Mutations in a minibinder against the glycine reductase component B gamma subunit

The target was the gamma subunit of component B of the bacterial glycine reductase complex, or a domain of it: MIKVVHYINQFYAGIGGEEMAHIEPEVREGFVGPGMGLNGLLKKDGAEIVATVICGDSYFGENMEEAEAKILEMVKKQEPDLFVAGPAFNAGRYGVACGAICKAVNEKLGVPVMTAMYKENPGADMYKKSAYIVETRNSAVGMRQALPAMAKLALKLAKGEEVGTPAEDGYMPRGIRKNYFATDRGAKRAVEMLVKKLKGEEFVTEFPMPDFDRVDPQPAVKDITKAKIAIVTSGGIVPKGNPDHIESSSASKIGKYDIEGLMDLTSETHETAHGGHDPVYANEDPDRVIPVDVLREFEKEGKIGSLHRYFYSTVGNGTAVASSKKFGAETAKELVADGVDAVILTST

The starting design was a minibinder of 94 residues: GIQEVINQLRDILENADLDEEAKQLVIQAIQILQQLKEKYGDDENTQAQLYVNEDGNHLVVVLFHIKPDGDTVLIVIEILLAGKKSLKVEYYTY

Backbone model:
């Protein structure tokens, strides 16, 4: 079993904000905060967060030498195979602490190290040569992309596998010369992100789409490559001419539209009935709301099992909750009967 | 836990200078979290955190839950309270 020690600050540990930023280093058994998600990804490949080290950002910044010494002793006692810090996103003091601790752990204990933060975090430029740094978005909205990227690189480092290029393995360029070849980064990254979204979006969506959460939650799809996927939207995409007369706001009905044999939705075949968003954007390319072209490509490549024959479309927002609940329940019943394994929910 | 995030959102609803559309989005977020608390509980297998930007107009809830089968759920609730206002919920299972 691969042993991981995780570092987070007082805020992500749930201890508090600035009023608790002066807490001294402490260690907790197991995972805490974002470590809960990171550990869920790691345990599938024989790795586990055995301890979480926590320190206040003000304490660390004001007592760096002492804080590092205390943290090193806590990490050393765990005898880890890997040390992971963050993600810090754009929290400057936190990012600097993550980088500094990674550097100290690697230099003093010889343990592989990594962290994650936004490219403009001051810790990034300061420590990119001392640790692998996974690039994140600038806020916790990016947690869903950060944790999988961190786990993937973490497992490579812990297993002693060769780390690829920054683009291949999602870390910031370190300024260390390496000979490597760029791969099809853009298309591959887009496919990987879409597959992760499909795998993470179960039948039961909580909100703000037609309310499917009145049925029992379904377990995650274990093999997305065999899954039948359906598209449901509140973006109001309909066949040209709006044959079911879907209302432009707070629609009273849901349309069911056949895409059997269609590889793409176009402005010549489909349009939006939604009056509450930019209809020019959706009308220029309906695939911006209903990604049939991308899902057909995935189906062809074997990345999903199949795209369901129909997509379901309405116009709605939170003010139409009662109508959405009714349509959600009816649609969910039909999707289950049709053998749909997962649903992609889109809106504008 | 989830209840702490609900309380933080209620405090924002009561004390921030929000227009009616923004208030409705915060109310919806609270309702979603109440349903999630009922569905997943609020014990050590569930953790939620509210992130608020400096201007107070971009709210992000990150919720983790460990299911009985060992899989981990990640739910991200993004609430935009200024400009083009919105509420978005994303659900992932690992």
């Amino acid at each position: 079993m691969i042993k991981v020690v995780h570092y987070i600050n007082q805020f992500y540990a749930g201890i508090g904000g600035e009023e608790m930023a002066h807490i001294e280093p402490e260690v907790r058994e197991g995972f805490v905060g974002p470590g809960m998600g990171l550990n869920g990804l790691l345990k599938k490949d024989g790795a586990e967060i055995v301890a979480t080290v926590i320190c206040g950002d003000s304490y660390f910044g004001e007592n760096m030498e002492e804080a590092e010494a205390k943290i090193l002793e806590m990490v050393k006692k765990q005898e880890p195979d890997l040390f992971v810090a963050g993600p810090a996103f754009n929290a400057g003091r936190y990012g600097v602490a993550c980088g500094a601790i990674c550097k100290a752990v690697n230099e003093k204990l010889g343990v592989p190290v990594m962290t994650a933060m936004y490219k403009e975090n001051p810790g990034a430029d300061m420590y990119k040569k001392s640790a692998y740094i996974v690039e994140t978005r600038n806020s916790a909205v990016g947690m869903r992309q950060a944790l999988p990227a961190m786990a993937k690189l973490a497992l490579k480092l812990a297993k002693g596998e060769e780390v690829g290029t920054p683009a291949e393995d999602g870390y910031m360029p370190r300024g260390i010369r390496k000979n490597y070849f760029a791969t099809d980064r853009g298309a591959k990254r887009a496919v990987e992100m879409l597959v992760k979204k499909l795998k993470g979006e179960e039948f039961v969506t909580e909100f703000p789409m037609p309310d499917f959460d009145r049925v029992d939650p379904q377990p995650a799809v274990k093999d997305i490559t065999k899954a039948k996927i359906a598209i449901v939207t509140s973006g109001g995409i309909v066949p040209k001419g709006n044959p079911d007369h879907i209302e432009s706001s707070s629609a009273s009905k849901i349309g069911k539209y056949d895409i059997e044999g269609l590889m793409d939705l176009t402005s010549e075949t489909h349009e939006t009935a939604h009056g509450g968003h930019d209809p020019v954007y959706a009308n220029e390319d309906p695939d911006r709301v209903i990604p049939v072209d991308v899902l057909r490509e995935f189906e062809k490549e074997g990345k999903i099992g199949s795209l369901h024959r129909y997509f379901y479309s309405t116009v709605g927002n939170g003010t139409a909750v009662a109508s959405s609940k009714k349509f959600g329940a009816e649609t969910a019943k039909e999707l289950v009967a049709d053998g749909v394994d997962a649903v992609i929910l889109t809106s504008t | 836990g989830i209840q702490e995030v609900i309380n933080q959102l209620r405090d924002i609803l009561e004390n921030a200078d929000l227009d009616e559309e923004a208030k409705q989005l915060v109310i919806q977020a609270i309702q979603i979290l109440q349903q999630l608390k009922e569905k997943y509980g609020d014990d050590e297998n569930t953790q939620a955190q509210l992130y608020v930007n400096e201007d107070g107009n971009h709210l992000v809830v990150v919720l983790f839950h460990i299911k009985p089968d060992g899989d981990t759920v990640l739910i991200v609730i993004e609430i935009l309270l200024a400009g083009k206002k919105s509420l978005k919920v994303e659900y992932y299972t690992y």

The target site combined a largely nonpolar patch, including Phe11, Tyr12, Gly33, Pro34, Met36, Gly37, Met143 and Leu147, with a loop running from Ser139 to Val141 and the positive charge of Arg144 on the following helix. The binder met this surface with four strands. All structures and binding effects described here were predicted, and none is an experimental finding.

The first variant, Leu74Gly, ranked about the same as the start. The binder's Leu74, on the third strand, had rested against the target's Arg144, whereas glycine kept no stable contact. That packing apparently contributed little here, and the start remained the current lead.

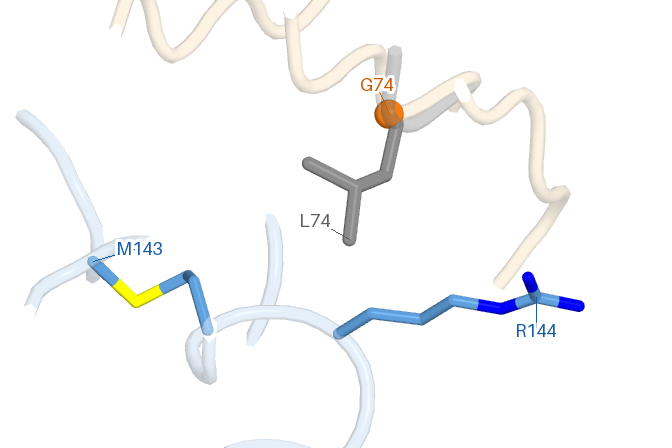
Leu74Gly near target Met143 and Arg144, with the old side chain in gray, the new residue in orange and target residues in blue. Throughout, dashed lines are the polar contacts of just the one model drawn; only those that persist from model to model count as bonds in the text.

Gln49Ala + Phe64Trp was disfavored by the calculation. The binder's Gln49 had only grazed the target's Phe11 and Gly14, but its Phe64, on the second strand, had lain across the target's Gly33, Pro34, Met36, Gly37 and Leu147. The variant could not be placed reliably. Tryptophan may have been too bulky for that surface, although the two mutations were not separated.

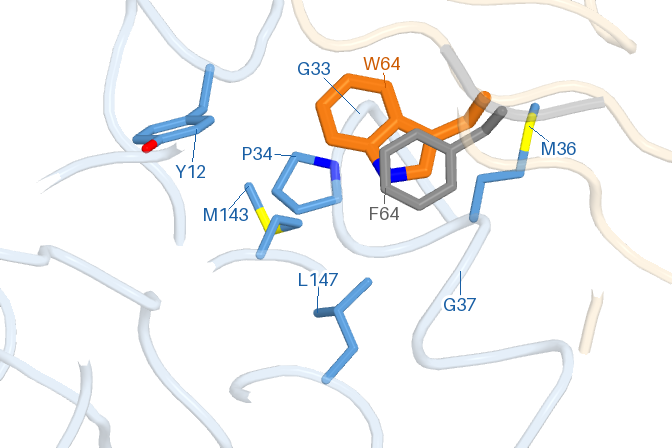
Phe64Trp with target residues including Gly33, Pro34, Met36, Gly37 and Leu147.

Lys39Arg was computed to be roughly neutral and was not kept. Neither lysine nor arginine at this position on the binder's second helix held a lasting contact with the target, though the modelled pose moved.

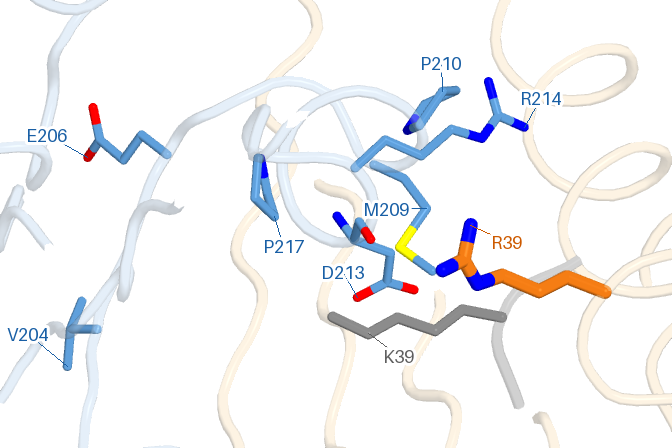
Lys39Arg with target residues including Glu206, Met209, Pro210 and Asp213.

Tyr51Glu + Tyr91Glu was expected to enhance affinity greatly and became the current lead. On the binder's first strand, Tyr51 had packed against the target's Phe11 and Ala140. Glutamate gave up Phe11, stayed against Ala140 and formed a hydrogen bond to its backbone, as a carboxylate can with an exposed loop amide. Binder position 91, on the fourth strand, had no persistent contact before or after. Glu51 was therefore the likelier contributor, but it was never tested alone.

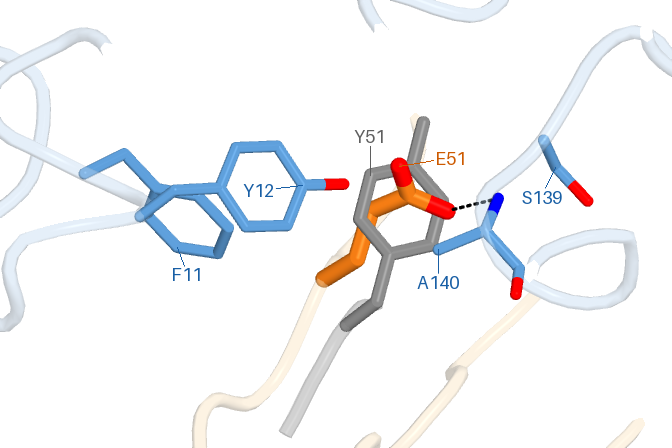
Tyr51Glu beside target Phe11, Tyr12, Ser139 and Ala140.

Leu50Gln + Glu90Arg ranked far worse than the current lead. The binder's Leu50 had only brushed the target's Phe11, while Glu90, on the fourth strand, had formed a salt bridge with the target's Arg144. No dependable pose emerged. Putting one arginine opposite another plausibly caused repulsion, though losing leucine might also have unsettled the first strand.

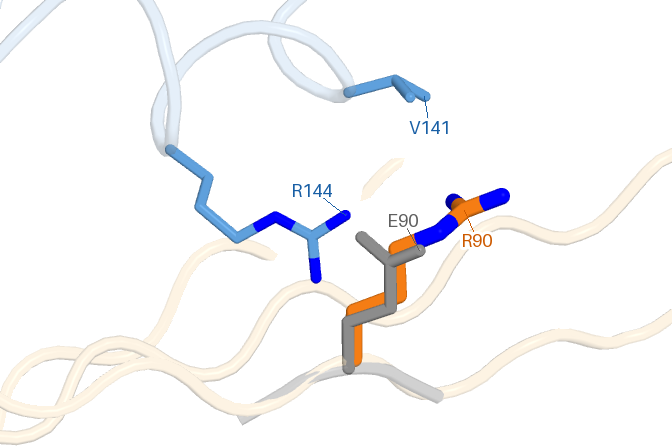
Glu90Arg near target Val141 and Arg144.

Val60Asp was computed to be unfavorable. Valine on the binder's second strand had packed against the target's Ala140 and Val141. Aspartate exchanged this for a hydrogen bond to the target's Ser139, and the binder's Glu51 gained contact with Phe11 on the target. The new bond probably did not repay the lost packing and the cost of partly burying a charge.

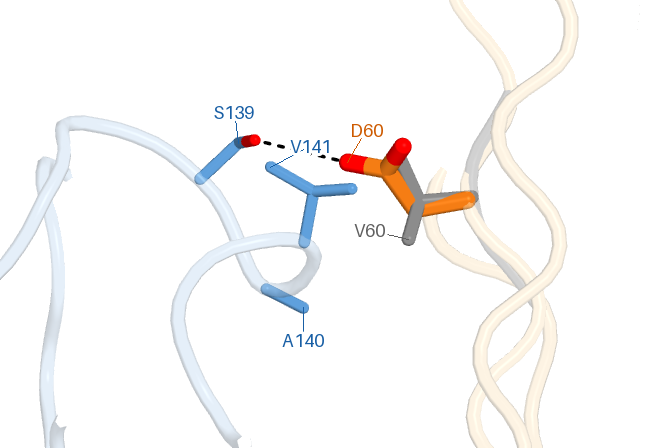
Val60Asp beside target Ser139, Ala140 and Val141.

The calculation strongly disfavored Leu50Arg + Phe64Pro. The binder's Leu50 had been marginal to the interface, whereas Phe64 had covered the target's patch around Pro34 and Met36, reaching Met143 and Leu147. The variant had no convincing placement. Proline removes both the ring and a backbone hydrogen bond donor, so it may have damaged interface and sheet together, with arginine's share unknown.

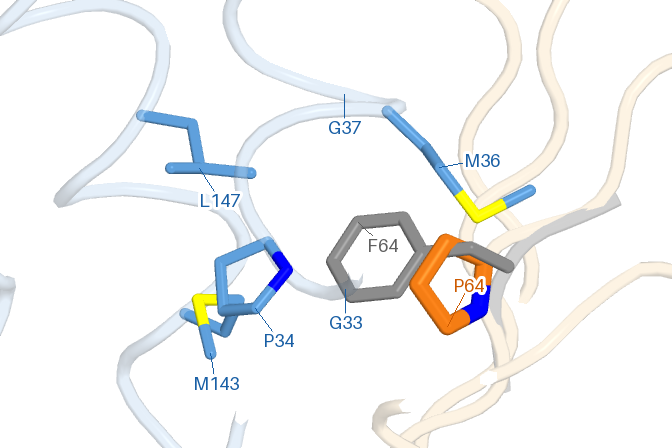
Phe64Pro, laid onto the earlier design's pose, with target residues including Pro34, Met36, Met143 and Leu147.

Gln47Phe ranked better and became the current lead. Glutamine on the binder's first strand had hydrogen bonded to the backbone of the target's Gly33 and touched Met36. Phenylalanine lost that bond but packed against the target's Gly14, Gly33 and Met36, while the binder's Gln49 gained a hydrogen bond to the target backbone at Phe11. Glycines leave the backbone accessible, which probably suited a flat ring.

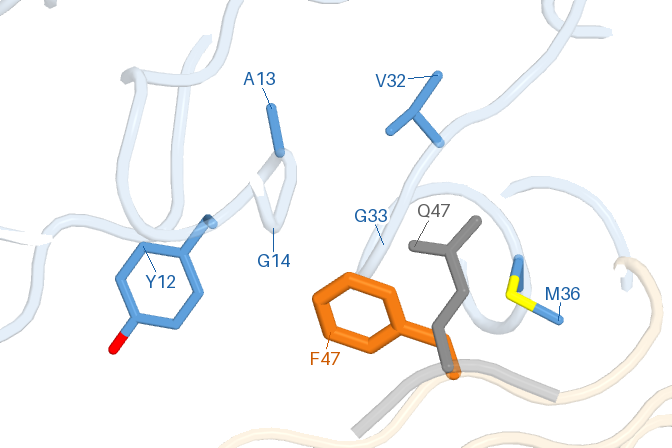
Gln47Phe with target residues including Gly14, Gly33 and Met36.

Phe47Gln + Tyr94Phe was expected to reduce affinity. The restored glutamine recovered its bond to the target's Gly33 but lost the ring's broader packing. On the binder's fourth strand, Phe94 kept tyrosine's contacts with the target's Gly37 and Leu41 and added Pro148. Given the preceding variant, the reversion was the likely cause, leaving the effect of Phe94 unresolved.

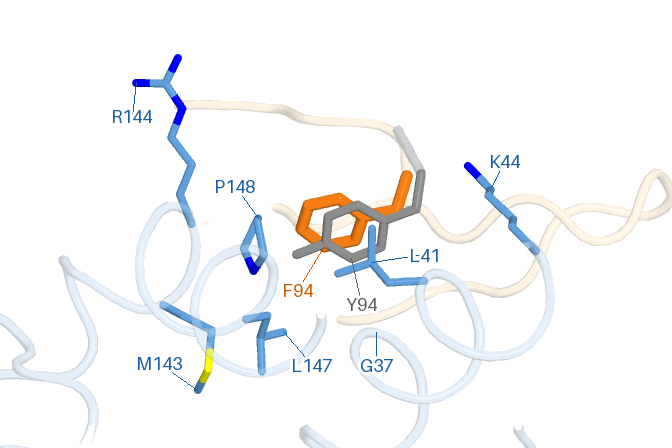
Tyr94Phe with target residues including Gly37, Leu41 and Pro148.

Gln49Phe + Tyr92Glu was favored by the calculation, and both mutations joined the current lead. At binder position 49, the hydrogen bond to the target's Phe11 gave way to a ring packed among Phe11, Tyr12, Ala140 and Met143. On the fourth strand, Glu92 retained tyrosine's packing against the target's Arg144 and added a salt bridge. The binder's Phe47 also reached target Ala13, and Glu51 settled against target Ser139 and Ala140. Both mutations matched their surroundings chemically, so either or both could have helped.

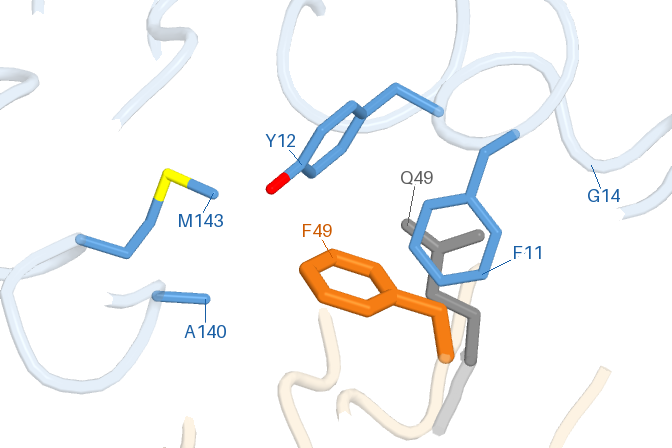
Gln49Phe with target residues including Phe11, Tyr12, Ala140 and Met143.

Phe49Tyr + Leu74Tyr was computed to be highly unfavorable. The binder's Tyr49 kept the target's Phe11, Tyr12 and Ala140 but lost Met143, and Tyr74 lost leucine's hold on target Met143 and Arg144. Elsewhere, the binder's Glu51, Glu90 and Tyr94 lost packing against target Ser139, Arg144 and Gly37, respectively, although Tyr94 gained a hydrogen bond to the Arg144 backbone. Since glycine had earlier been tolerated at 74, excess bulk there or a poorly accommodated hydroxyl at 49 seemed likelier than the loss of leucine itself.

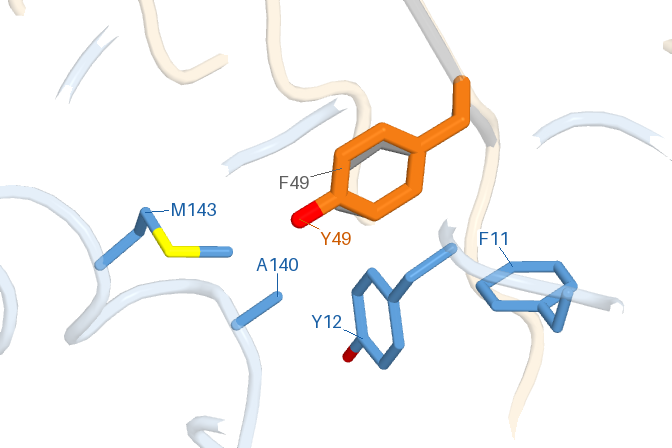
Phe49Tyr, with the old binder laid onto the new pose, near target Phe11, Tyr12, Ala140 and Met143.

Phe64Arg + Glu78Trp was expected to reduce affinity sharply. The binder's Phe64 had covered the nonpolar patch, and Glu78, on the third strand, had touched the target's Val141. The new pose was too uncertain to interpret. A charge on that patch was a plausible liability, though the bulky tryptophan could also have interfered.

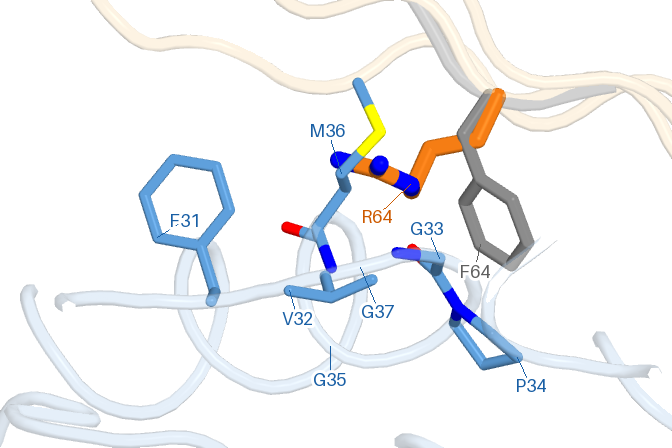
Phe64Arg, laid onto the earlier design's pose, beside target residues Phe31 through Gly37.

Phe47Leu + Phe64Val ranked far worse. The binder's Leu47 retained only target Gly33 and Met36, and Val64 only target Met36 and Gly37. Neighboring contacts rearranged: the binder's Phe49 traded target Ala140 for Pro34, and Ile66 lost target Phe31. New hydrogen bonds from the binder's Glu51 and Tyr94 to target Tyr12 and Lys44 evidently did not compensate. Both replacements were hydrophobic, suggesting that size and shape mattered at one or both positions.

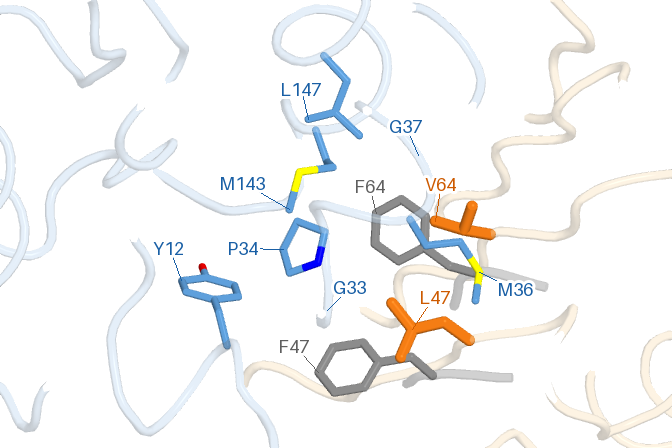
Phe47Leu + Phe64Val with target residues including Tyr12, Gly33, Met36, Gly37 and Leu147.

The best design carried Gln47Phe + Gln49Phe + Tyr51Glu + Tyr91Glu + Tyr92Glu, ranked far better than the start and had a confidently predicted interface: GIQEVINQLRDILENADLDEEAKQLVIQAIQILQQLKEKYGDDENTFAFLEVNEDGNHLVVVLFHIKPDGDTVLIVIEILLAGKKSLKVEEETY

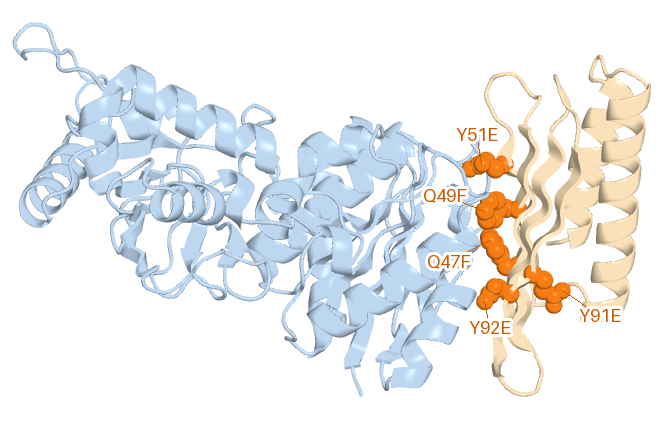
The final complex, with the target in pale blue, the binder in pale orange and side chains that differ from the start as orange spheres.

The predictions favored phenylalanines at binder positions 47, 49 and 64 over the target's nonpolar, glycine-rich surface, with valine at 60 against target Ala140 and Val141. They also favored binder glutamates where a partner was available: at 51 for the target's Ala140 backbone, and at 90 and 92 for its Arg144. Several of these preferences rested on paired mutations. The binder's Val62, Ile66 and Tyr94 supplied further packing, while Leu74 appeared dispensable in the starting design. The calculations argued against aspartate at 60 and against variants that replaced Phe47 or Phe64, reversed the charge at 90, or placed tyrosines at both 49 and 74.